Engineering an antibody Fv against a PIN domain protein

The target is a PIN domain protein from Micrococcaceae: MTRLLLDTHVFLWAVAEPKRLSSKARSSITKLENQIFVSPVTAYELSYKHRQGKLPFGAAIITSFGRQVAHLYASELAISSPHTLAAGQLDWDHKDPFDRMLAAQAMVEGLTLVTADENLQVFEPVATLW

The starting Fv, with its heavy chain (HC) and light chain (LC) each numbered sequentially: VH: QVQLQQSDAELVKPGASVKISCKASGYTFKKYYIHWVKQKPEQGLEWIGYIRMENGTTKYNEKFKGKATLTADKSSSTAYMQLNSLTSEDSAVYFCKMNPVRYWGQGTTLTVSS VL: DIVMTQSQKFMSTSLGNRVSVTCKASQNIINALAWFQQKPGQSPKTLIYSASARHSGVPDRFTGSGSGTDFTLTINNVQSEDLAEYFCQQYYSSPYTFGGGTKLEIK

The two are predicted to dock like this:
């Protein structure tokens, strides 16, 4: 049993394009004994990119966000001040606030972050899967 | 199968400089860090600093600023540490590491003697 | 700087026993802690990262536990090849500091 946090791209692929997941990520996400978490950071990132015209799937995934989380048998992982304080203090030269928040939540909550992003994969305070 | 191959042991005189290399192979990611660590006999380990291989960004332990200079050749996957103005206190085994914790080089023994 | 303290410098045990090595951080490092094994004349080898994640090829008799400031490396069923020095390292905030080490003797 593994406790997984999905990054934003993995969430999108799990919902809309599962063949873009690696075989390891897909099998881990579909394994019923695993706990799957999705952060409100992902909701913010999707909503932000949609307003900027950068979201490839249009508004549907934003308006159905809660249903898509439920469809994956996932739980939302609420953001707390321990998460946000850790994100701001990470000794990491990667400045993307979405990645920093996801990394911090995974560290504080002891989760494995599912991600194809090499920036996250080489940031060793966070355990990653791909 | 990730390997960090360091340059050979060095025997040098006080006041000289030395450049130690660390060549990475077998690692599939393009974005990674090389860290450097000093170990003296019967003493603990000290972190010297890191270099990000992708772009050459460095960070130093304040204790080693001015003593150590970290550089990298991305095309050969090789990191370098230059140690300046050597004294007997610089005699140690120096390790490179890939990323903060995962893979260690074999070590390079530096002996500074008059 | 974050000070990492290993209060036991030496430990002695017998084959097959369980031994625990402790490490204390001077401030909260969440889970950014690694354990290394160093045998005489060799480079360190990573055992545990992220406080509890076992590095590949490490026997399952090595386990890490703890978070925040208090961390433990447990070696179950101690084997003769476990004769080594064990170090913790925090990698939460630079400078990335090490514990002073714990030398394990096997009778």
């Amino acid at each position: 049993m593994t406790r997984l946090l999905l990054d934003t791209h993995v969430f999108l692929w799990a919902v809309a394009e599962p063949k873009r997941l690696s075989s390891k990520a897909r099998s881990s996400i579909t394994k019923l004994e695993n706990q799957i978490f999705v952060s409100p950071v992902t909701a913010y990132e999707l909503s932000y990119k949609h307003r900027q015209g950068k979201l490839p799937f249009g508004a549907a995934i934003i308006t159905s966000f809660g249903r898509q989380v439920a469809h994956l048998y996932a739980s939302e992982l609420a953001i707390s001040s321990p998460h946000t304080l850790a994100a701001g203090q990470l000794d990491w030269d990667h400045k993307d606030p979405f990645d920093r928040m996801l990394a911090a939540q995974a560290m504080v909550e002891g989760l494995t972050l599912v991600t194809a992003d090499e920036n996250l994969q080489v940031f060793e305070p966070v355990a990653t899967l791909w | 199968q990730v390997q960090l191959q360091q340059s050979d042991a060095e025997l040098v005189k006080p006041g000289a400089s030395v450049k130690i290399s660390c060549k990475a192979s077998g690692y599939t990611f393009k974005k990674y860090y090389i860290h450097w660590v000093k170990q003296k006999p019967e003493q603990g380990l000290e972190w010297i600093g890191y270099i990000r291989m992708e772009n050459g960004t460095t960070k130093y332990n304040e204790k080693f600023k001015g003593k150590a200079t970290l550089t990298a050749d991305k095309s050969s996957s090789t990191a370098y540490m230059q140690l300046n103005s050597l004294t007997s206190e610089d005699s140690a085994v120096y390790f490179c590491k890939m990323n903060p914790v995962r893979y260690w080089g074999q070590g390079t023994t530096l002996t500074v003697s008059s | 700087d974050i000070v990492m303290t290993q209060s036991q410098k030496f430990m002695s045990t017998s084959l097959g026993n369980r031994v625990s090595v402790t490490c204390k951080a001077s401030q909260n490092i969440i889970n950014a802690l690694a354990w290394f094994q160093q045998k005489p004349g060799q480079s360190p080898k990573t055992l545990i990262y992220s406080a509890s994640a076992r590095h590949s090829g490490v026997p399952d008799r090595f386990t890490g536990s703890g978070s925040g400031t208090d961390f433990t490396l447990t070696i179950n069923n101690v084997q003769s090849e476990d004769l080594a020095e064990y170090f913790c390292q925090q990698y939460y905030s630079s400078p990335y500091t090490f514990g002073g080490g714990t030398k394990l003797e096997i009778k």

All structures and binding effects described here are predicted by computer rather than measured in a laboratory.

1. The edit LC Y96N replaces a CDR-L3 tyrosine that hydrogen-bonds to D91, in a target loop. In this variant, the binder's predicted hold on the target is essentially unchanged. The shorter asparagine makes no lasting contact, which suggests that the tyrosine's hydrogen bond contributes little. The starting design remains the parent, the design on which the next edit is made.

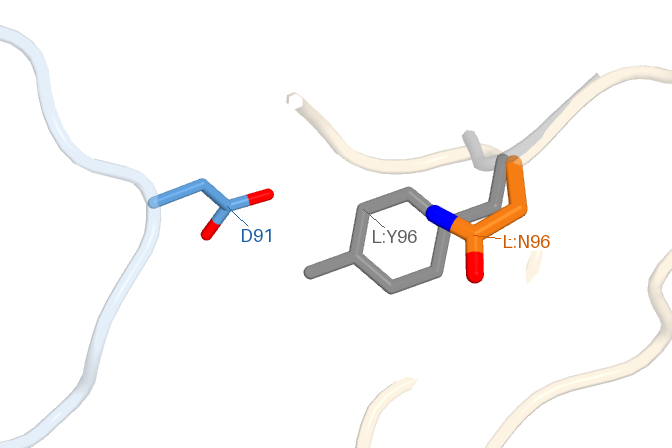
LC Y96N near target D91, with the old side chain in gray, the new one in orange and the target in blue. Throughout, dashed lines are the polar contacts of just the one model drawn; only those that persist from model to model count as bonds in the text.

2. LC S93V + Y96F changes two CDR-L3 residues, a serine that grazes target D91 and the tyrosine bonded to it. Under these edits, the modelled interface becomes neither stronger nor weaker. V93 rests against the aspartate, while F96, lacking a hydroxyl, only brushes it. Nonpolar contact probably offers little to a charged carboxylate. The parent is kept.

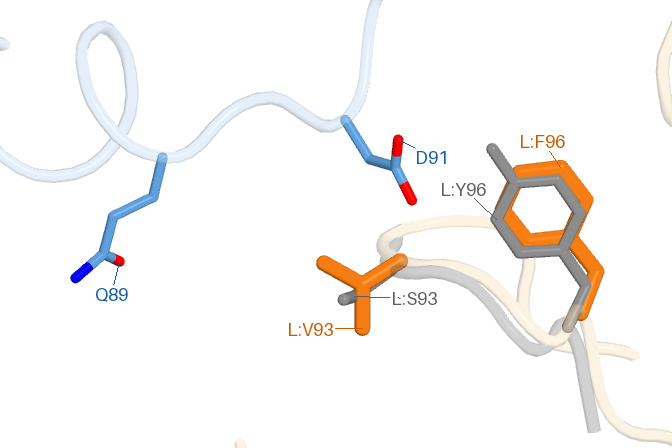
LC S93V + Y96F with target Q89 and D91.

3. LC Y96K puts a lysine in place of the same hydrogen-bond partner of target D91. There is reason to expect that it makes binding stronger, and the variant becomes the parent. The contacts do not explain the gain well. K96 has no steady partner, LC S93 settles against target D91, and CDR-H1 loses contacts with target E118 and Q121. Attraction between lysine and this acidic surface is plausible, since neutral asparagine and phenylalanine bring no such gain.

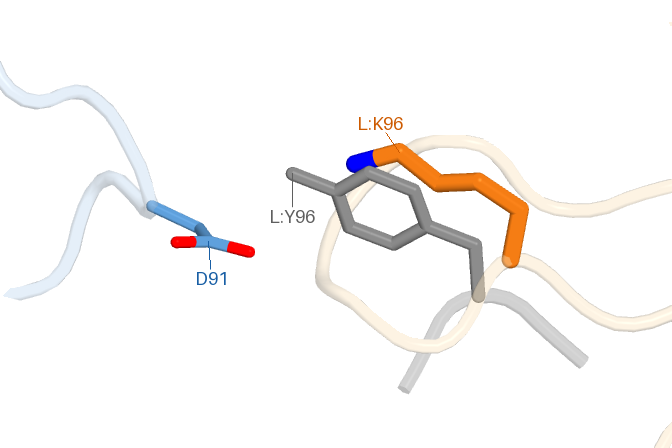
LC Y96K near target D91.

4. HC Y33F removes the hydroxyl from a CDR-H1 tyrosine that lies against V122, in a target helix. Following this edit, the modelled complex shows about the same binding. Phenylalanine keeps the valine contact, so the ring appears to be the useful part of this residue. The parent stays as it is.

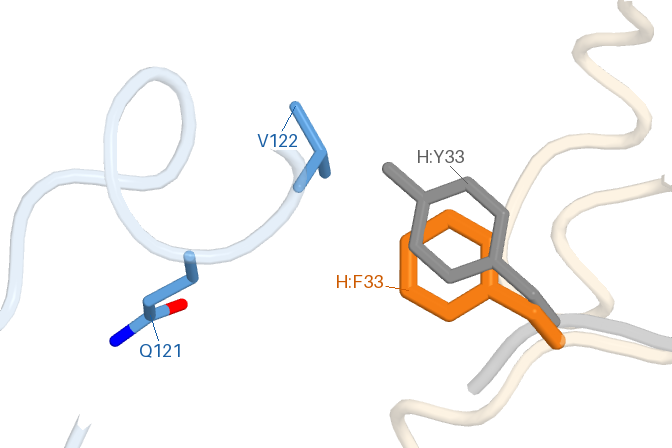
HC Y33F with target Q121 and V122, the old binder laid onto the new pose.

5. LC N31P replaces a CDR-L1 asparagine that rests on target M107 and hydrogen-bonds to its backbone. Predicted affinity is diminished relative to the parent, and the edit is dropped. Proline makes no stable contact, and LC S93 loses its contact with target D91, although HC T57 gains one with target D93. Proline cannot donate a hydrogen bond and may also distort the loop, either of which could account for the loss.

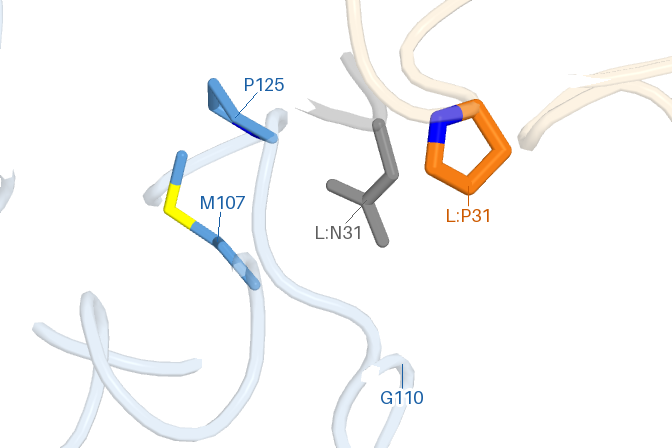
LC N31P with target M107, G110 and P125.

6. HC P100N + LC S93R changes a CDR-H3 proline that skims target Q121 and the serine lying against target D91. The computed effect on binding is negative, so neither edit is kept. N100 bonds through its backbone to target E124, and R93 bonds to the side chain and backbone of target Q89. CDR-H1 also regains contacts, but HC N99 loses its hydrogen bond to target E124 and LC N31 its bond to target M107. Those losses may outweigh the gains, though the cost cannot be assigned to either edit.

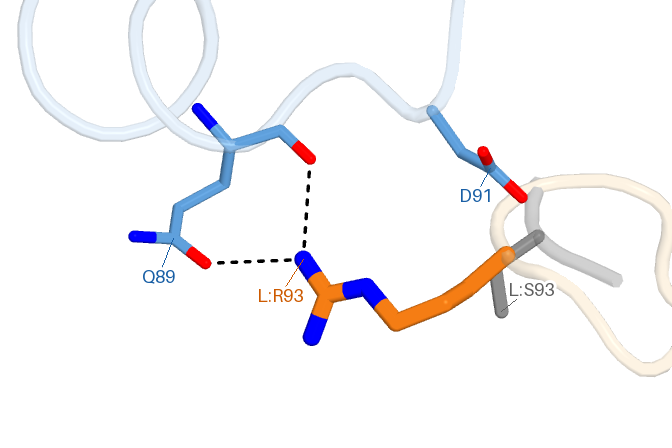
LC S93R with target Q89 and D91.

7. HC K30G strips the side chain from a CDR-H1 lysine that makes only glancing contact with target E118. In this variant, the binder's hold is predicted to stay about the same. Glycine touches the glutamate just as lightly, suggesting that the lysine side chain does little here. The parent is retained.

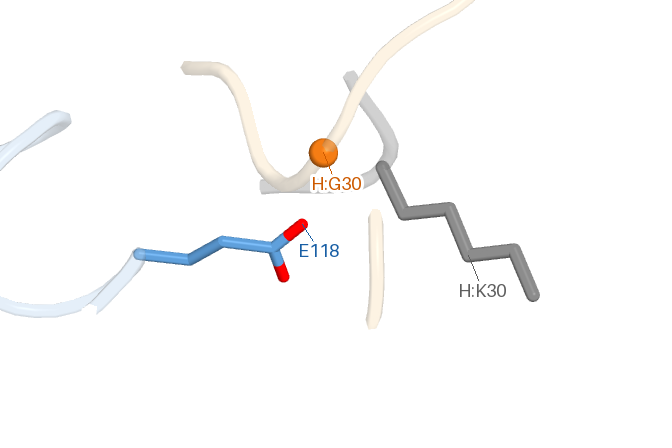
HC K30G near target E118.

8. LC S50V replaces a CDR-L2 serine at the fringe of target loop residues P125 and A127. Under this edit, the interface is expected to become neither stronger nor weaker. Valine fits against target A127, but so small a nonpolar contact apparently adds little. The edit is not carried forward.

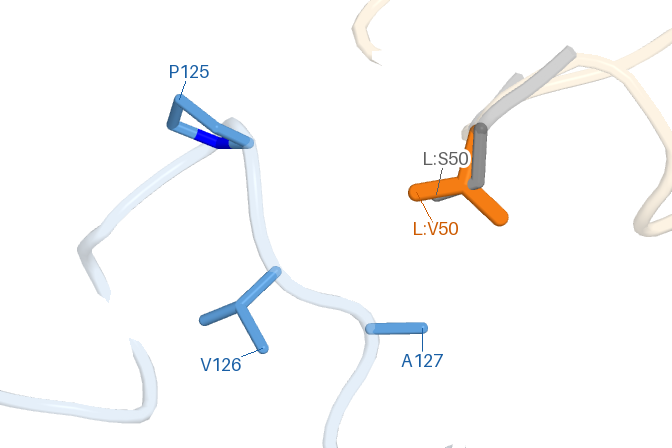
LC S50V with target P125, V126 and A127.

9. HC R52K + LC S93R changes a CDR-H2 arginine that hydrogen-bonds to target N119, together with the serine beside target D91. There is reason to expect that the pair strengthens binding, and both edits pass into the new parent. K52 forms a salt bridge with target D93, while R93 bonds to the backbone of target Q89 and lies against target D91. Both place positive charge by an acidic loop, a likely benefit, but neither is tested alone. Variant 6 also contains S93R, so its outcome evidently depends on the accompanying edit.

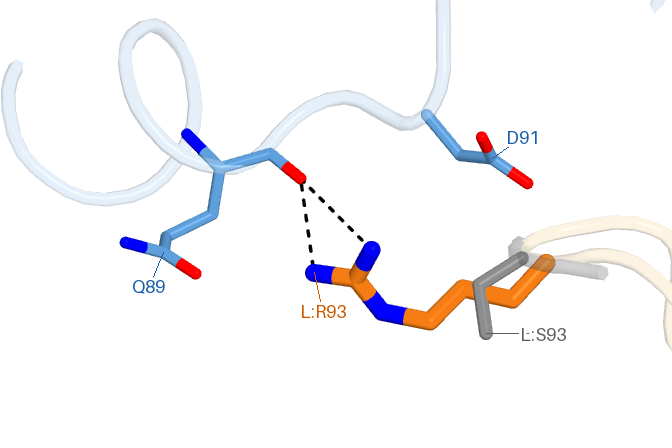
LC S93R with target Q89 and D91.

10. LC N31D puts an acid in place of the asparagine that contacts target M107 and bonds to its backbone. Following this edit, the modelled complex shows severely impaired binding, and the parent is kept. Aspartate only brushes target M107 and P125, and a new salt bridge from HC R102 to target E124 does not compensate. Although similar in shape to asparagine, aspartate cannot donate a side-chain hydrogen bond, and it brings negative charge toward an acidic surface. Taken with N31P, this points to a need for a donor here.

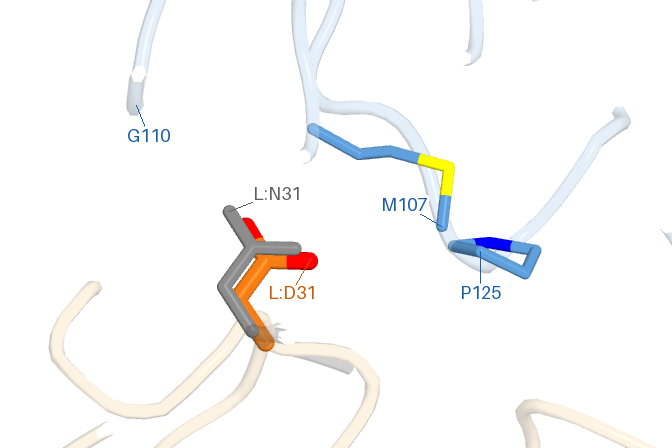
LC N31D with target M107, G110 and P125.

11. LC R93Q removes the charge from the residue that bonds to the target Q89 backbone and leans on target D91. Predicted affinity is retained at about the parent's level. Glutamine preserves the backbone bond but gives up the aspartate contact, and HC F29 gains a contact with target Q121. A long polar side chain therefore seems sufficient, and the charge of R93 is unlikely to explain variant 9. The parent keeps its arginine.

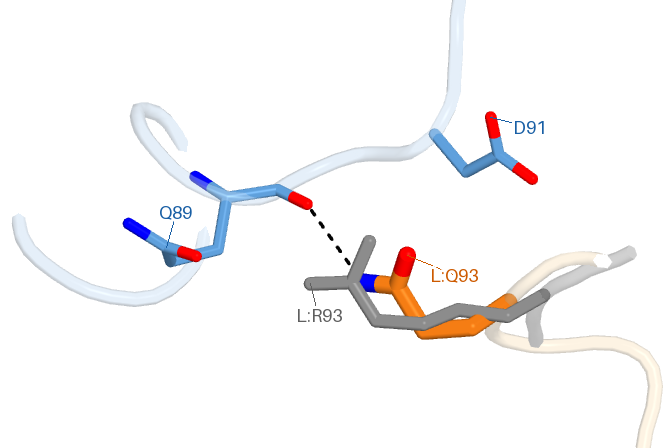
LC R93Q with target Q89 and D91.

12. HC P100V + LC Y49K replaces the proline, now seated against target Q121 and V122, and a framework tyrosine that grazes target A127. The computed effect on binding is strongly negative, and both edits are discarded. K49 finds no steady partner. HC V100 and V101 make backbone bonds to target E124, but that residue loses its salt bridge with HC K97 and its backbone bond with HC R102. HC Y33 also loses its contact with target V122. As in variant 6, removing proline may rearrange CDR-H3, although the second edit again prevents a firm attribution.

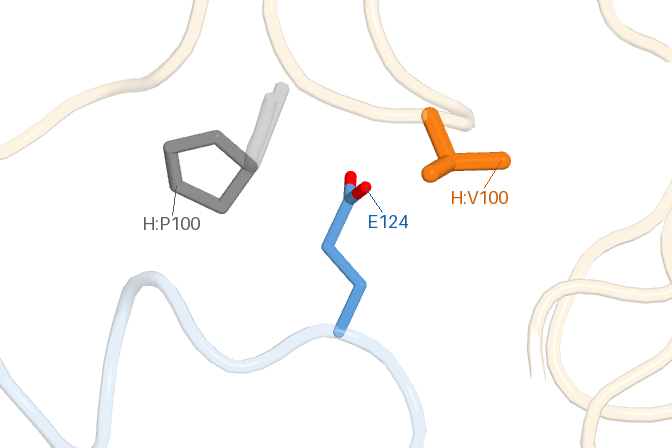
HC P100V with target E124, the old binder laid onto the new pose.

13. LC Y91L shrinks a CDR-L3 tyrosine that lies against target E124 and P125. In this variant, the binder's predicted hold is stronger, and it becomes the parent. Leucine keeps only the E124 contact, and LC Y92 loses its contact with target M107. Elsewhere, however, the backbones of HC K30 and K31 bond to target E118, and K31 meets target N119. The smaller side chain may let the Fv settle so that CDR-H1 engages more fully.

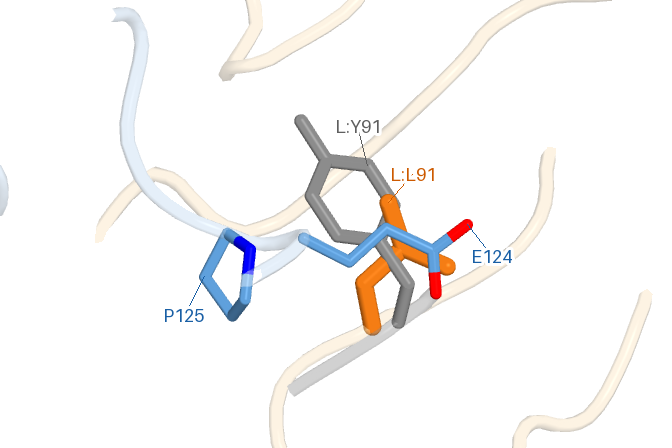
LC Y91L with target E124 and P125.

14. HC K30R exchanges one basic residue for another at a position whose backbone now bonds to target E118. Under this edit, the modelled interface is neither stronger nor weaker. Arginine keeps the same bond, which agrees with K30G in suggesting that the side chain matters little. The parent is unchanged.

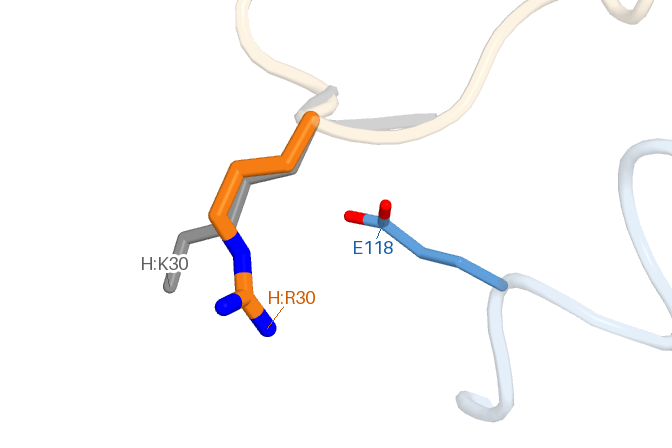
HC K30R near target E118.

15. LC S50A removes the hydroxyl from a serine that now hydrogen-bonds to the backbone of target P125 and A127. There is reason to expect that binding stays about the same. Alanine rests against target A127, and LC L91 gains a contact with target P125, perhaps offsetting the lost bonds. The parent keeps its serine.

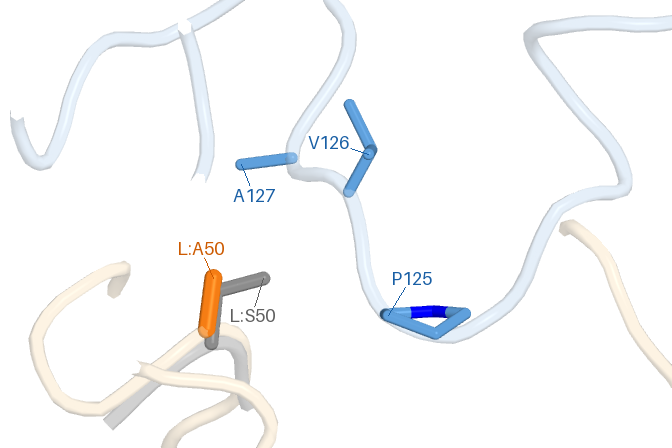
LC S50A with target P125, V126 and A127.

The best design overall is variant 13, which carries HC R52K + LC Y91L + LC S93R + LC Y96K. It has a confidently modelled interface and is predicted to bind far better than the starting Fv.

Its sequence is: VH: QVQLQQSDAELVKPGASVKISCKASGYTFKKYYIHWVKQKPEQGLEWIGYIKMENGTTKYNEKFKGKATLTADKSSSTAYMQLNSLTSEDSAVYFCKMNPVRYWGQGTTLTVSS VL: DIVMTQSQKFMSTSLGNRVSVTCKASQNIINALAWFQQKPGQSPKTLIYSASARHSGVPDRFTGSGSGTDFTLTINNVQSEDLAEYFCQQLYRSPKTFGGGTKLEIK

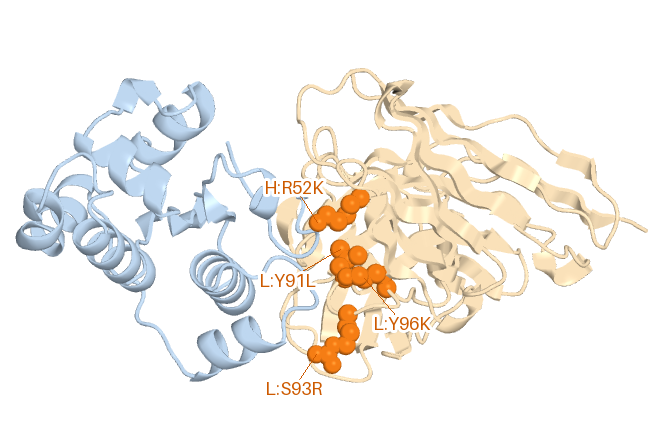
The final complex, with the target in pale blue, the binder in pale orange and the side chains that differ from the start as orange spheres.

Against this target, the predictions favor positive charge facing the acidic loop residues. In the final model, HC K59 and LC K96 form salt bridges with target D91, HC K52 with target D93, and HC K97 with target E124. Hydrogen bonds from LC S94, HC N99 and HC R102 support these pairs, and the CDR-H1 backbone holds target E118.

The predictions also favor a neutral hydrogen-bond donor at LC 31 for the target M107 backbone, and leucine over tyrosine at LC 91. Nonpolar contacts complete the interface, with LC I30 on target M107 and V108, and HC P100 and an aromatic ring at HC 33 on target V122. HC 30 tolerates very different side chains, LC 50 accepts small polar or nonpolar ones, and LC 93 takes arginine or glutamine about equally well. The changes to avoid are aspartate or proline at LC 31 and, less certainly because it is only tested in pairs, replacement of HC P100.